Nanobody variants against a pentacotripeptide-repeat region

The target was the pentacotripeptide-repeat region of a PRORP domain-containing protein from Saliceae: MDEAKELLSQMSEKELTPNTVTYNTLMHGMCQVRRLHEAQKFFKGMCSSGPLPNLMTYSIMLDGLCKHGHLDEALQLLKAMQERKIEADIILHTILIEGMFIAGKLEVAKELFSKLFTDGIQPTVQTYTVMIKGLLKEGLSDEAFKLFRKMEDDGFLLNSCSYNVIIQGFLQNHDSTTAVQLIDEMVGKRFSADSSTFQMLLDLESNDEIISRFLRGSSQHRKMK

The starting nanobody, numbered sequentially and not by an antibody scheme, was: QVQLQESGGGLVQAGGSLRLSCAASGNIDSSTIMGWYRQAPGKEREFVAGISGSGSTFYADSVKGRFTISRDNAKNTVYLQMNSLKPEDTAVYYCAVKILGSRGSGGGFDYWGQGTQVTVSS

In silico complex, binder last:
Amino acid sequence: MDEAKELLSQMSEKELTPNTVTYNTLMHGMCQVRRLHEAQKFFKGMCSSGPLPNLMTYSIMLDGLCKHGHLDEALQLLKAMQERKIEADIILHTILIEGMFIAGKLEVAKELFSKLFTDGIQPTVQTYTVMIKGLLKEGLSDEAFKLFRKMEDDGFLLNSCSYNVIIQGFLQNHDSTTAVQLIDEMVGKRFSADSSTFQMLLDLESNDEIISRFLRGSSQHRKMK
Amino acid sequence: QVQLQESGGGLVQAGGSLRLSCAASGNIDSSTIMGWYRQAPGKEREFVAGISGSGSTFYADSVKGRFTISRDNAKNTVYLQMNSLKPEDTAVYYCAVKILGSRGSGGGFDYWGQGTQVTVSS
Repeated sequence: MDEAKELLSQMSEKELTPNTVTYNTLMHGMCQVRRLHEAQKFFKGMCSSGPLPNLMTYSIMLDGLCKHGHLDEALQLLKAMQERKIEADIILHTILIEGMFIAGKLEVAKELFSKLFTDGIQPTVQTYTVMIKGLLKEGLSDEAFKLFRKMEDDGFLLNSCSYNVIIQGFLQNHDSTTAVQLIDEMVGKRFSADSSTFQMLLDLESNDEIISRFLRGSSQHRKMK
Repeated sequence: QVQLQESGGGLVQAGGSLRLSCAASGNIDSSTIMGWYRQAPGKEREFVAGISGSGSTFYADSVKGRFTISRDNAKNTVYLQMNSLKPEDTAVYYCAVKILGSRGSGGGFDYWGQGTQVTVSS
């Protein structure tokens, strides 16, 4: 935040005019540090006297509004975007699906995901990851695992981030057996647990024998397969 | 109980390499996790790498492929090999140890070193 104010001050001192990319970068940073109210003020200033908002501008603000529980405001903003005839891309659709999970609207999230296929819009690995994470948050472990295997069977290339987010979902859902299985699969593909996954394992190990045994290993039998 | 002493920090040019060591006093075996964290000026301490007693390794995304953690249980020592160093890697690097199965520690590391400075010049 202070760095954002410094950048704007430097631009003013050099008589430079902020463009849409500058505004988007600052708003994104404000949302990441949980200063949504400041981002909203900045967006309003952009609309009234700054450069025109673009798809990325709306995506940043919609994501921020959804993640802070402001679903009604997010829907109003989406309507404003549609009135400007700005077409949503798969990134925005993914933001909306995630927003519905955050708002507790499981069936709406499922409908939005299904509609991608009927509209011929190709999901990404991130789109699947959001769905799987949302299903796990609702306690639907079997459904989430089936979707994970479908993503693999459809030939999507999973990256380290997707594996770690999905594993974290199973850990949070108290399915340590599935989580450790997926860690082994991830390591077999030359990926490793990230800092968040590692911290969850540390947090859980004192009260979870599956996780504790995974972290300890056995002198008679190492889990290096 | 466990005391940690880091070494191997210093100044290096971008693209260069350093090897950090952390010697631990006390009994370090498969019931422990050893790790490295770093803190740049004005930033929060962040995870870099961890290793279990059985040799399972964990890495932050920012260091994967460039950093390698290893341990020598006979010497009670954990190492961090840092290759392809970038100016962004400049920080104080801290060694840490967690005793697995400790009900009192929660999820955090139990023991911390004093840190060693790594500076990567452009």

All structures and mutational effects described here were predicted computationally, and none was measured in an experiment.

1. S54G, in the nanobody's CDR2, left predicted binding about the same. Neither the starting design nor this variant could be placed on the target with confidence, so there were no dependable contacts to compare. The starting design remained the current lead.

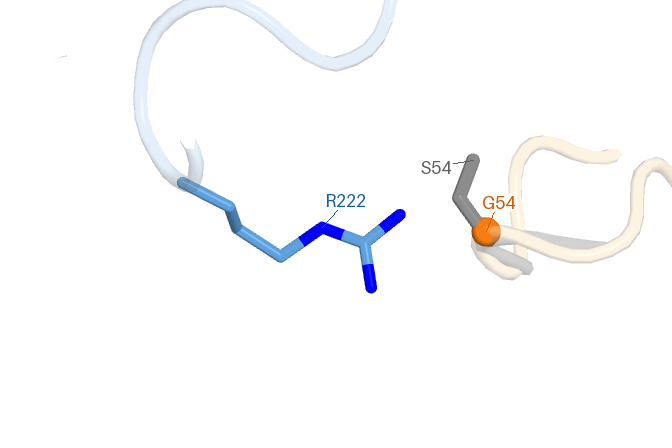
S54G near target R222, with the old binder laid onto the new pose; in the close-ups, the old side chain is gray, the new one orange and the target's residues blue. In every panel, a dashed line is a polar contact in that particular model; a bond that most other predictions lack is treated as absent in the text.

2. With S54Q, computed binding again hardly moved. Glutamine offered a longer polar side chain at the same position, but the nanobody still had no reliable placement, and the mutation was not kept.

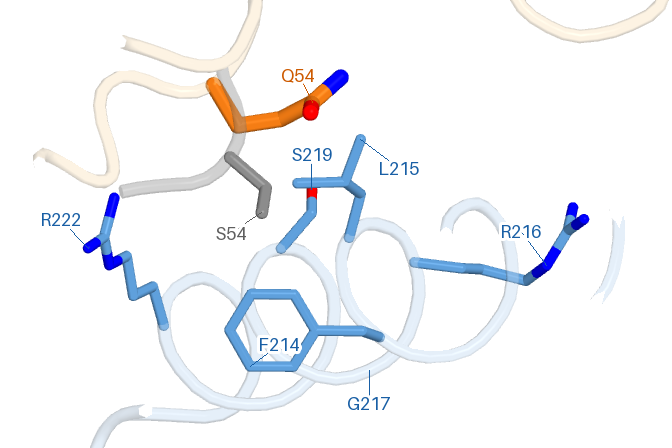
S54Q with target F214, L215, R216, G217, S219 and R222.

3. G53L, one residue earlier in CDR2, was predicted to bind more weakly. It put a branched hydrophobic group where there had been no side chain. The pose was uncertain both before and after, so no contact could explain the decline, and the starting design was retained.

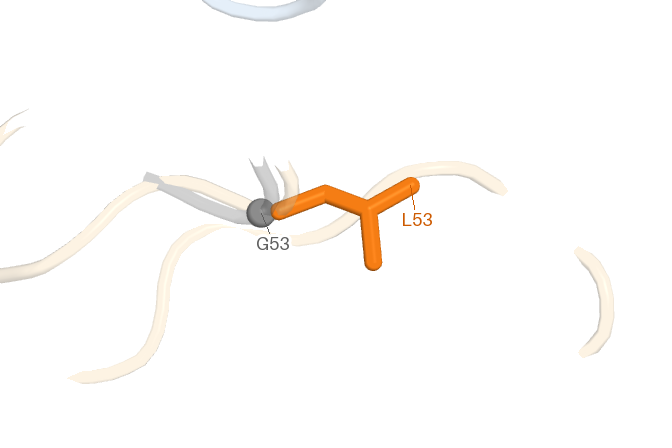
G53L, with no target residue close enough to be drawn.

4. G53E made predicted binding stronger. The nanobody now took up a defined position, in which E53 packed against target R216 and R222 and formed a salt bridge with R222. Since leucine had done harm here, the gain probably came from the match between an acidic side chain and this basic patch, and not simply from filling space. G53E became the current lead.

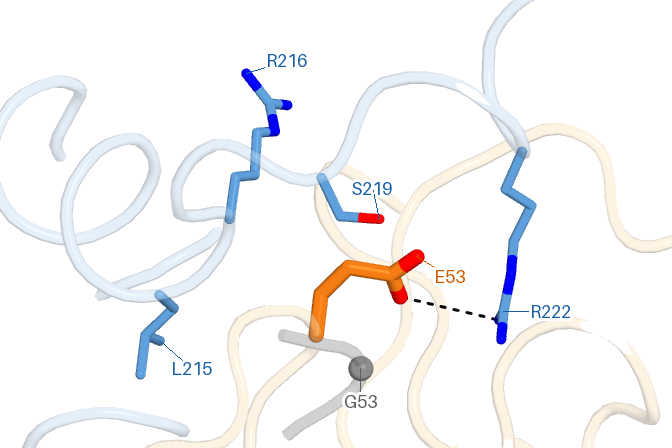
G53E with target L215, R216, S219 and R222.

5. F58Y, also in CDR2, had essentially no effect on computed binding. F58 had packed against target A193, F198 and L201, and tyrosine kept the first two of these but not L201. Binder Y59 lost its backbone hydrogen bond to target A193, while binder S102 gained one from its backbone to target S206. The aromatic ring apparently preserved enough of the packing for these shifts to even out. F58 stayed in the current lead.

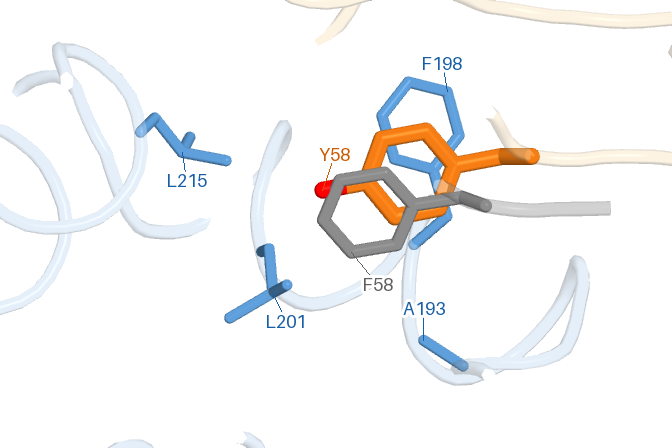
F58Y with target A193, F198, L201 and L215.

6. Computed binding went down sharply with F58M. In place of the ring's contacts with target A193, F198 and L201, there was no longer any trustworthy pose. Methionine is hydrophobic too, but it is flexible and has no flat face. Taken with the tolerance of tyrosine, this suggested that the site needed an aromatic ring, and the variant was dropped.

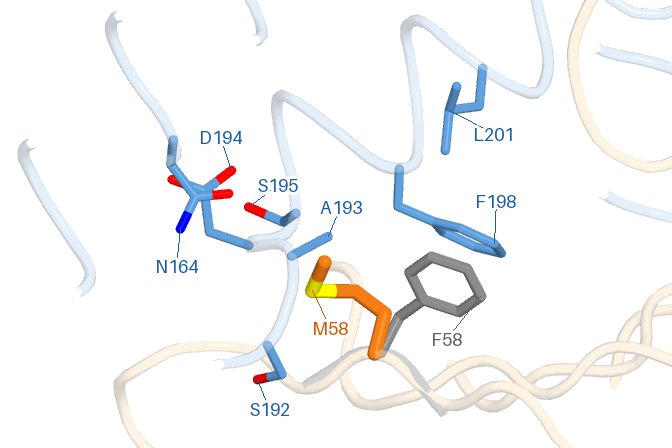
F58M laid onto the earlier design's pose, with target residues including A193, F198 and L201.

7. The neighboring mutation Y59S was predicted to bind far more weakly. Y59 had made a backbone-to-backbone hydrogen bond with A193 in a target loop, whereas the serine variant could not be positioned reliably. Serine has the same backbone groups, and the F58Y variant had lost this bond at no net cost, so the bond alone did not explain the result. The tyrosine side chain may have supported the local structure of the nanobody, and it was retained.

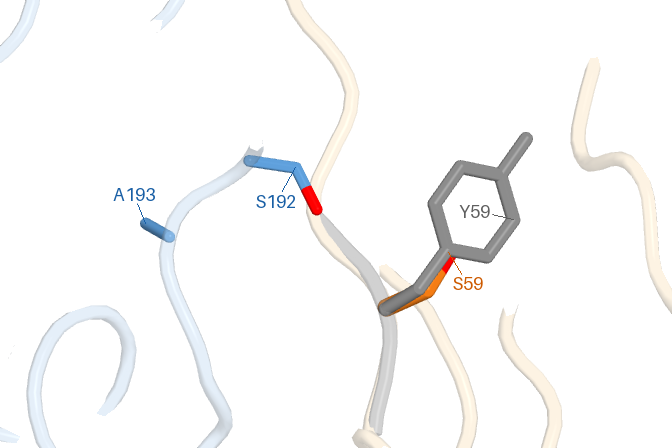
Y59S laid onto the earlier design's pose, with target S192 and A193.

8. In CDR3, G101D left predicted binding roughly unchanged. The glycine backbone had hydrogen-bonded to target E205, while the aspartate lacked that bond and only grazed target R216. A carboxylate near both an acidic and a basic residue may have gained about as much as it lost. The current lead kept its glycine.

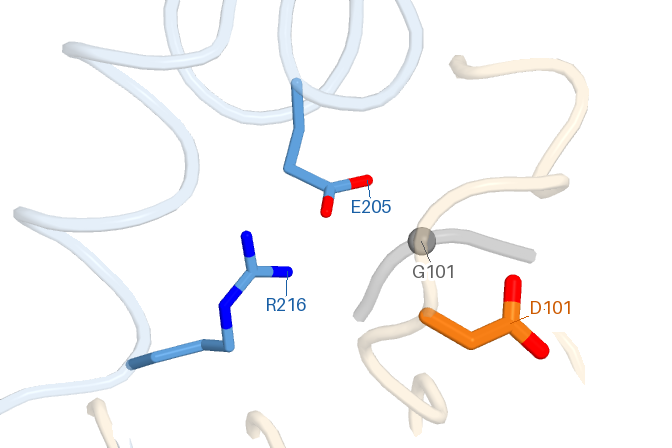
G101D with target E205 and R216.

9. Predicted binding was weaker for G107I, further along CDR3. G107 had lain in light contact with target Q199, L202 and D203, and with isoleucine the pose became uncertain. A bulky, beta-branched side chain may have crowded the target surface or restricted the bend of this glycine-rich loop. The mutation was not carried forward.

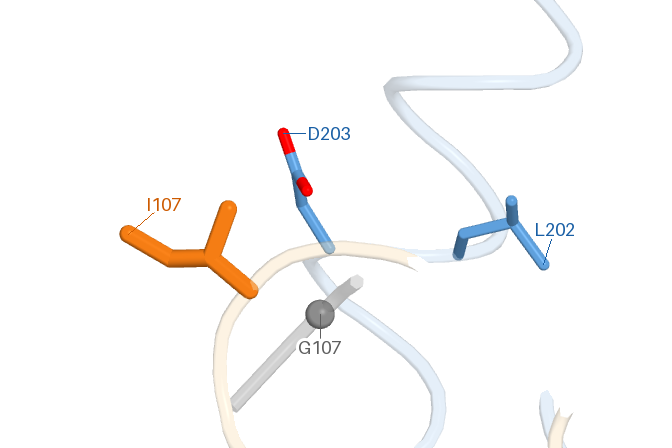
G107I laid onto the earlier design's pose, with target L202 and D203.

10. G50M, at the start of CDR2, brought computed binding down steeply. The glycine had just brushed target F198, and the methionine variant had no dependable placement. Although methionine often packs well against phenylalanine, there was probably no room for it here. The absence of a side chain may have been what let F198 sit close to the nanobody, and G50 stayed.

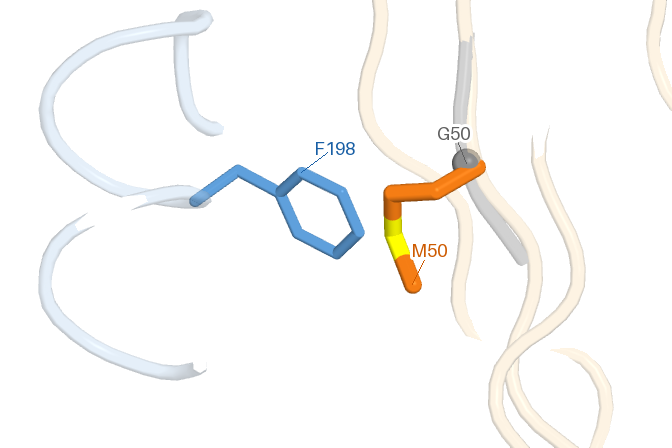
G50M laid onto the earlier design's pose, with target F198.

11. With S56L in CDR2, computed binding went up substantially. The serine had made no consistent contact with the target, but leucine packed against I183 and F214, both on target helices. The likely reason for the gain was that a larger nonpolar side chain could cover a hydrophobic patch that the short, polar serine had left unused. This variant, carrying G53E and S56L, became the current lead.

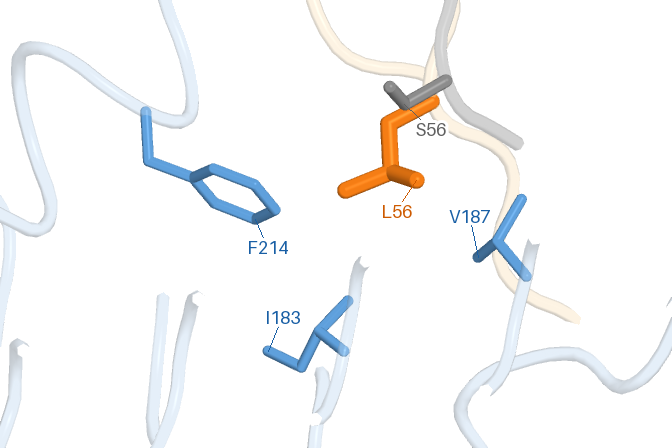
S56L with target I183, V187 and F214.

12. S30R, in CDR1, was predicted to bind about as tightly as the current lead. S30 had had no persistent contact, and R30 made a hydrogen bond through its backbone to target R222. In CDR2, binder E53 gained a backbone-to-backbone bond with target L215, and binder S54 bonded to the backbone of target F214. These additions gave no net benefit, perhaps because a positive charge had been placed beside a target arginine. The mutation was set aside.

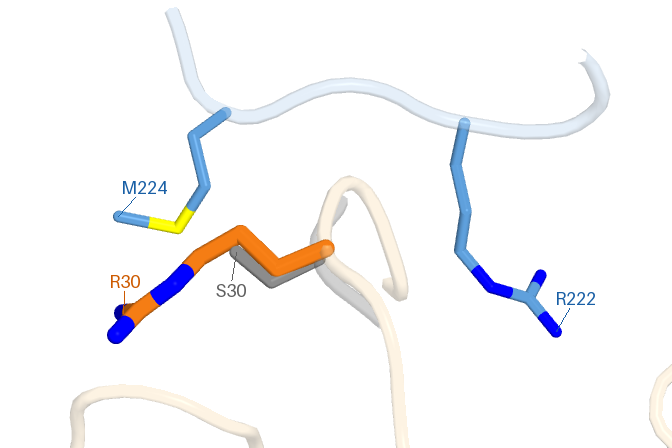
S30R with target R222 and M224.

13. Predicted binding was much weaker with I33F, also in CDR1. I33 had packed against target F198, L202 and L215, and phenylalanine kept F198 and L215 but lost L202. Binder F58 picked up a contact with target L215, while binder S52 lost its own and binder Y59 lost its backbone bond to target A193. The wider, rigid ring seemed to fit this hydrophobic cluster poorly and to disturb the neighboring CDR2. Isoleucine was retained.

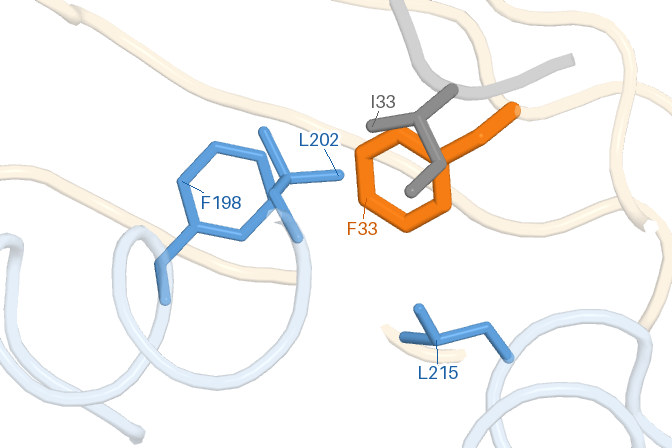
I33F with target F198, L202 and L215.

14. G107A made no appreciable difference to computed binding. Alanine touched target Q199 and L202 lightly, as glycine had in the current lead, although binder I33 no longer packed against target L215. Set beside the isoleucine result, this suggested that the position could take a methyl group but not a large branched side chain. G107 was kept.

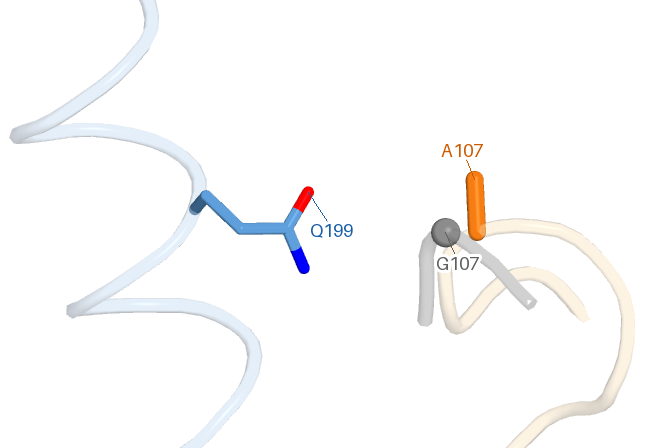
G107A with target Q199.

15. The CDR3 variant F109L was predicted to bind more tightly. F109 had packed against target F198 and L202, whereas leucine made only a glancing contact with L202. At the same time, binder E53 gained a backbone-to-backbone hydrogen bond with target L215, and binder S54 bonded to the backbone of target F214. The smaller side chain may have let the nanobody settle more comfortably. However, the same two bonds had appeared with S30R without a gain, so the contacts did not fully account for the result. F109L joined G53E and S56L in the current lead.

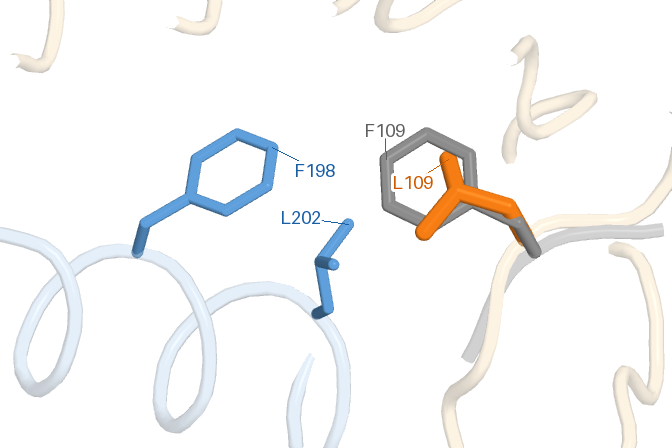
F109L with target F198 and L202.

16. After T32S in CDR1, predicted binding stayed level. Neither threonine nor serine made a lasting contact with the target, which was consistent with the loss of one methyl group mattering little. The current lead was unchanged.

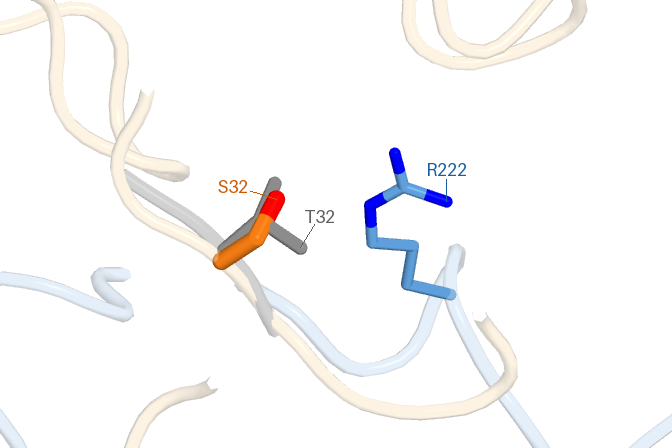
T32S with target R222.

The best design overall carried G53E, S56L and F109L. It was predicted to bind far more tightly than the starting nanobody, with moderate confidence in the modelled interface.

Its sequence was: QVQLQESGGGLVQAGGSLRLSCAASGNIDSSTIMGWYRQAPGKEREFVAGISESGLTFYADSVKGRFTISRDNAKNTVYLQMNSLKPEDTAVYYCAVKILGSRGSGGGLDYWGQGTQVTVSS

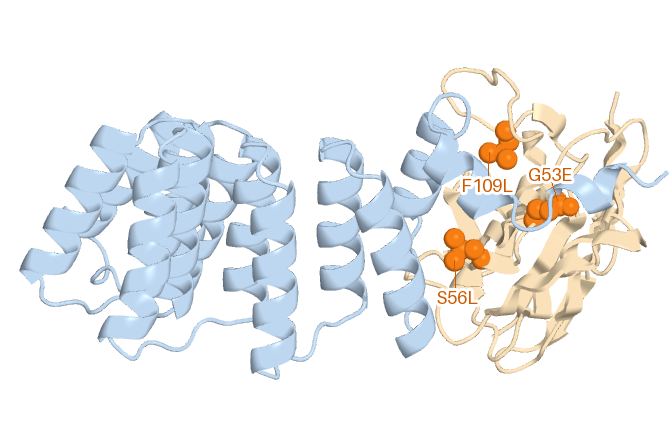
The whole final complex, with the target in pale blue, the binder in pale orange and the side chains that differ from the start as orange spheres.

Taken together, the predictions favored closely fitted hydrophobic packing on the target's helices, around F198, L201, L202 and L215. On the binder, this meant an aromatic ring at 58 and isoleucine in preference to phenylalanine at 33, with framework F47 and CDR3 K98 and L100 also packing against these helices in the final model. The large gain came from leucine at binder position 56, covering target I183 and F214. At 109, leucine was favored over phenylalanine even though it touched less of the target.

Around that core, the predictions favored glutamate at binder position 53, beside the target's arginines. In the final model it packed against target R216, although the earlier salt bridge to R222 was no longer evident. Hydrogen bonds tied binder E53 and S54 to the target backbone at F214 and L215, binder Y59 to target A193, and the backbones of binder G101 and G107 to target E205 and Q199. The models favored keeping tyrosine at 59, glycine at 50, and glycine or alanine at 107. The changes to avoid, on these predictions, were added bulk at binder positions 33, 50 and 107, leucine at 53, and removal of the aromatic ring at 58 or 59.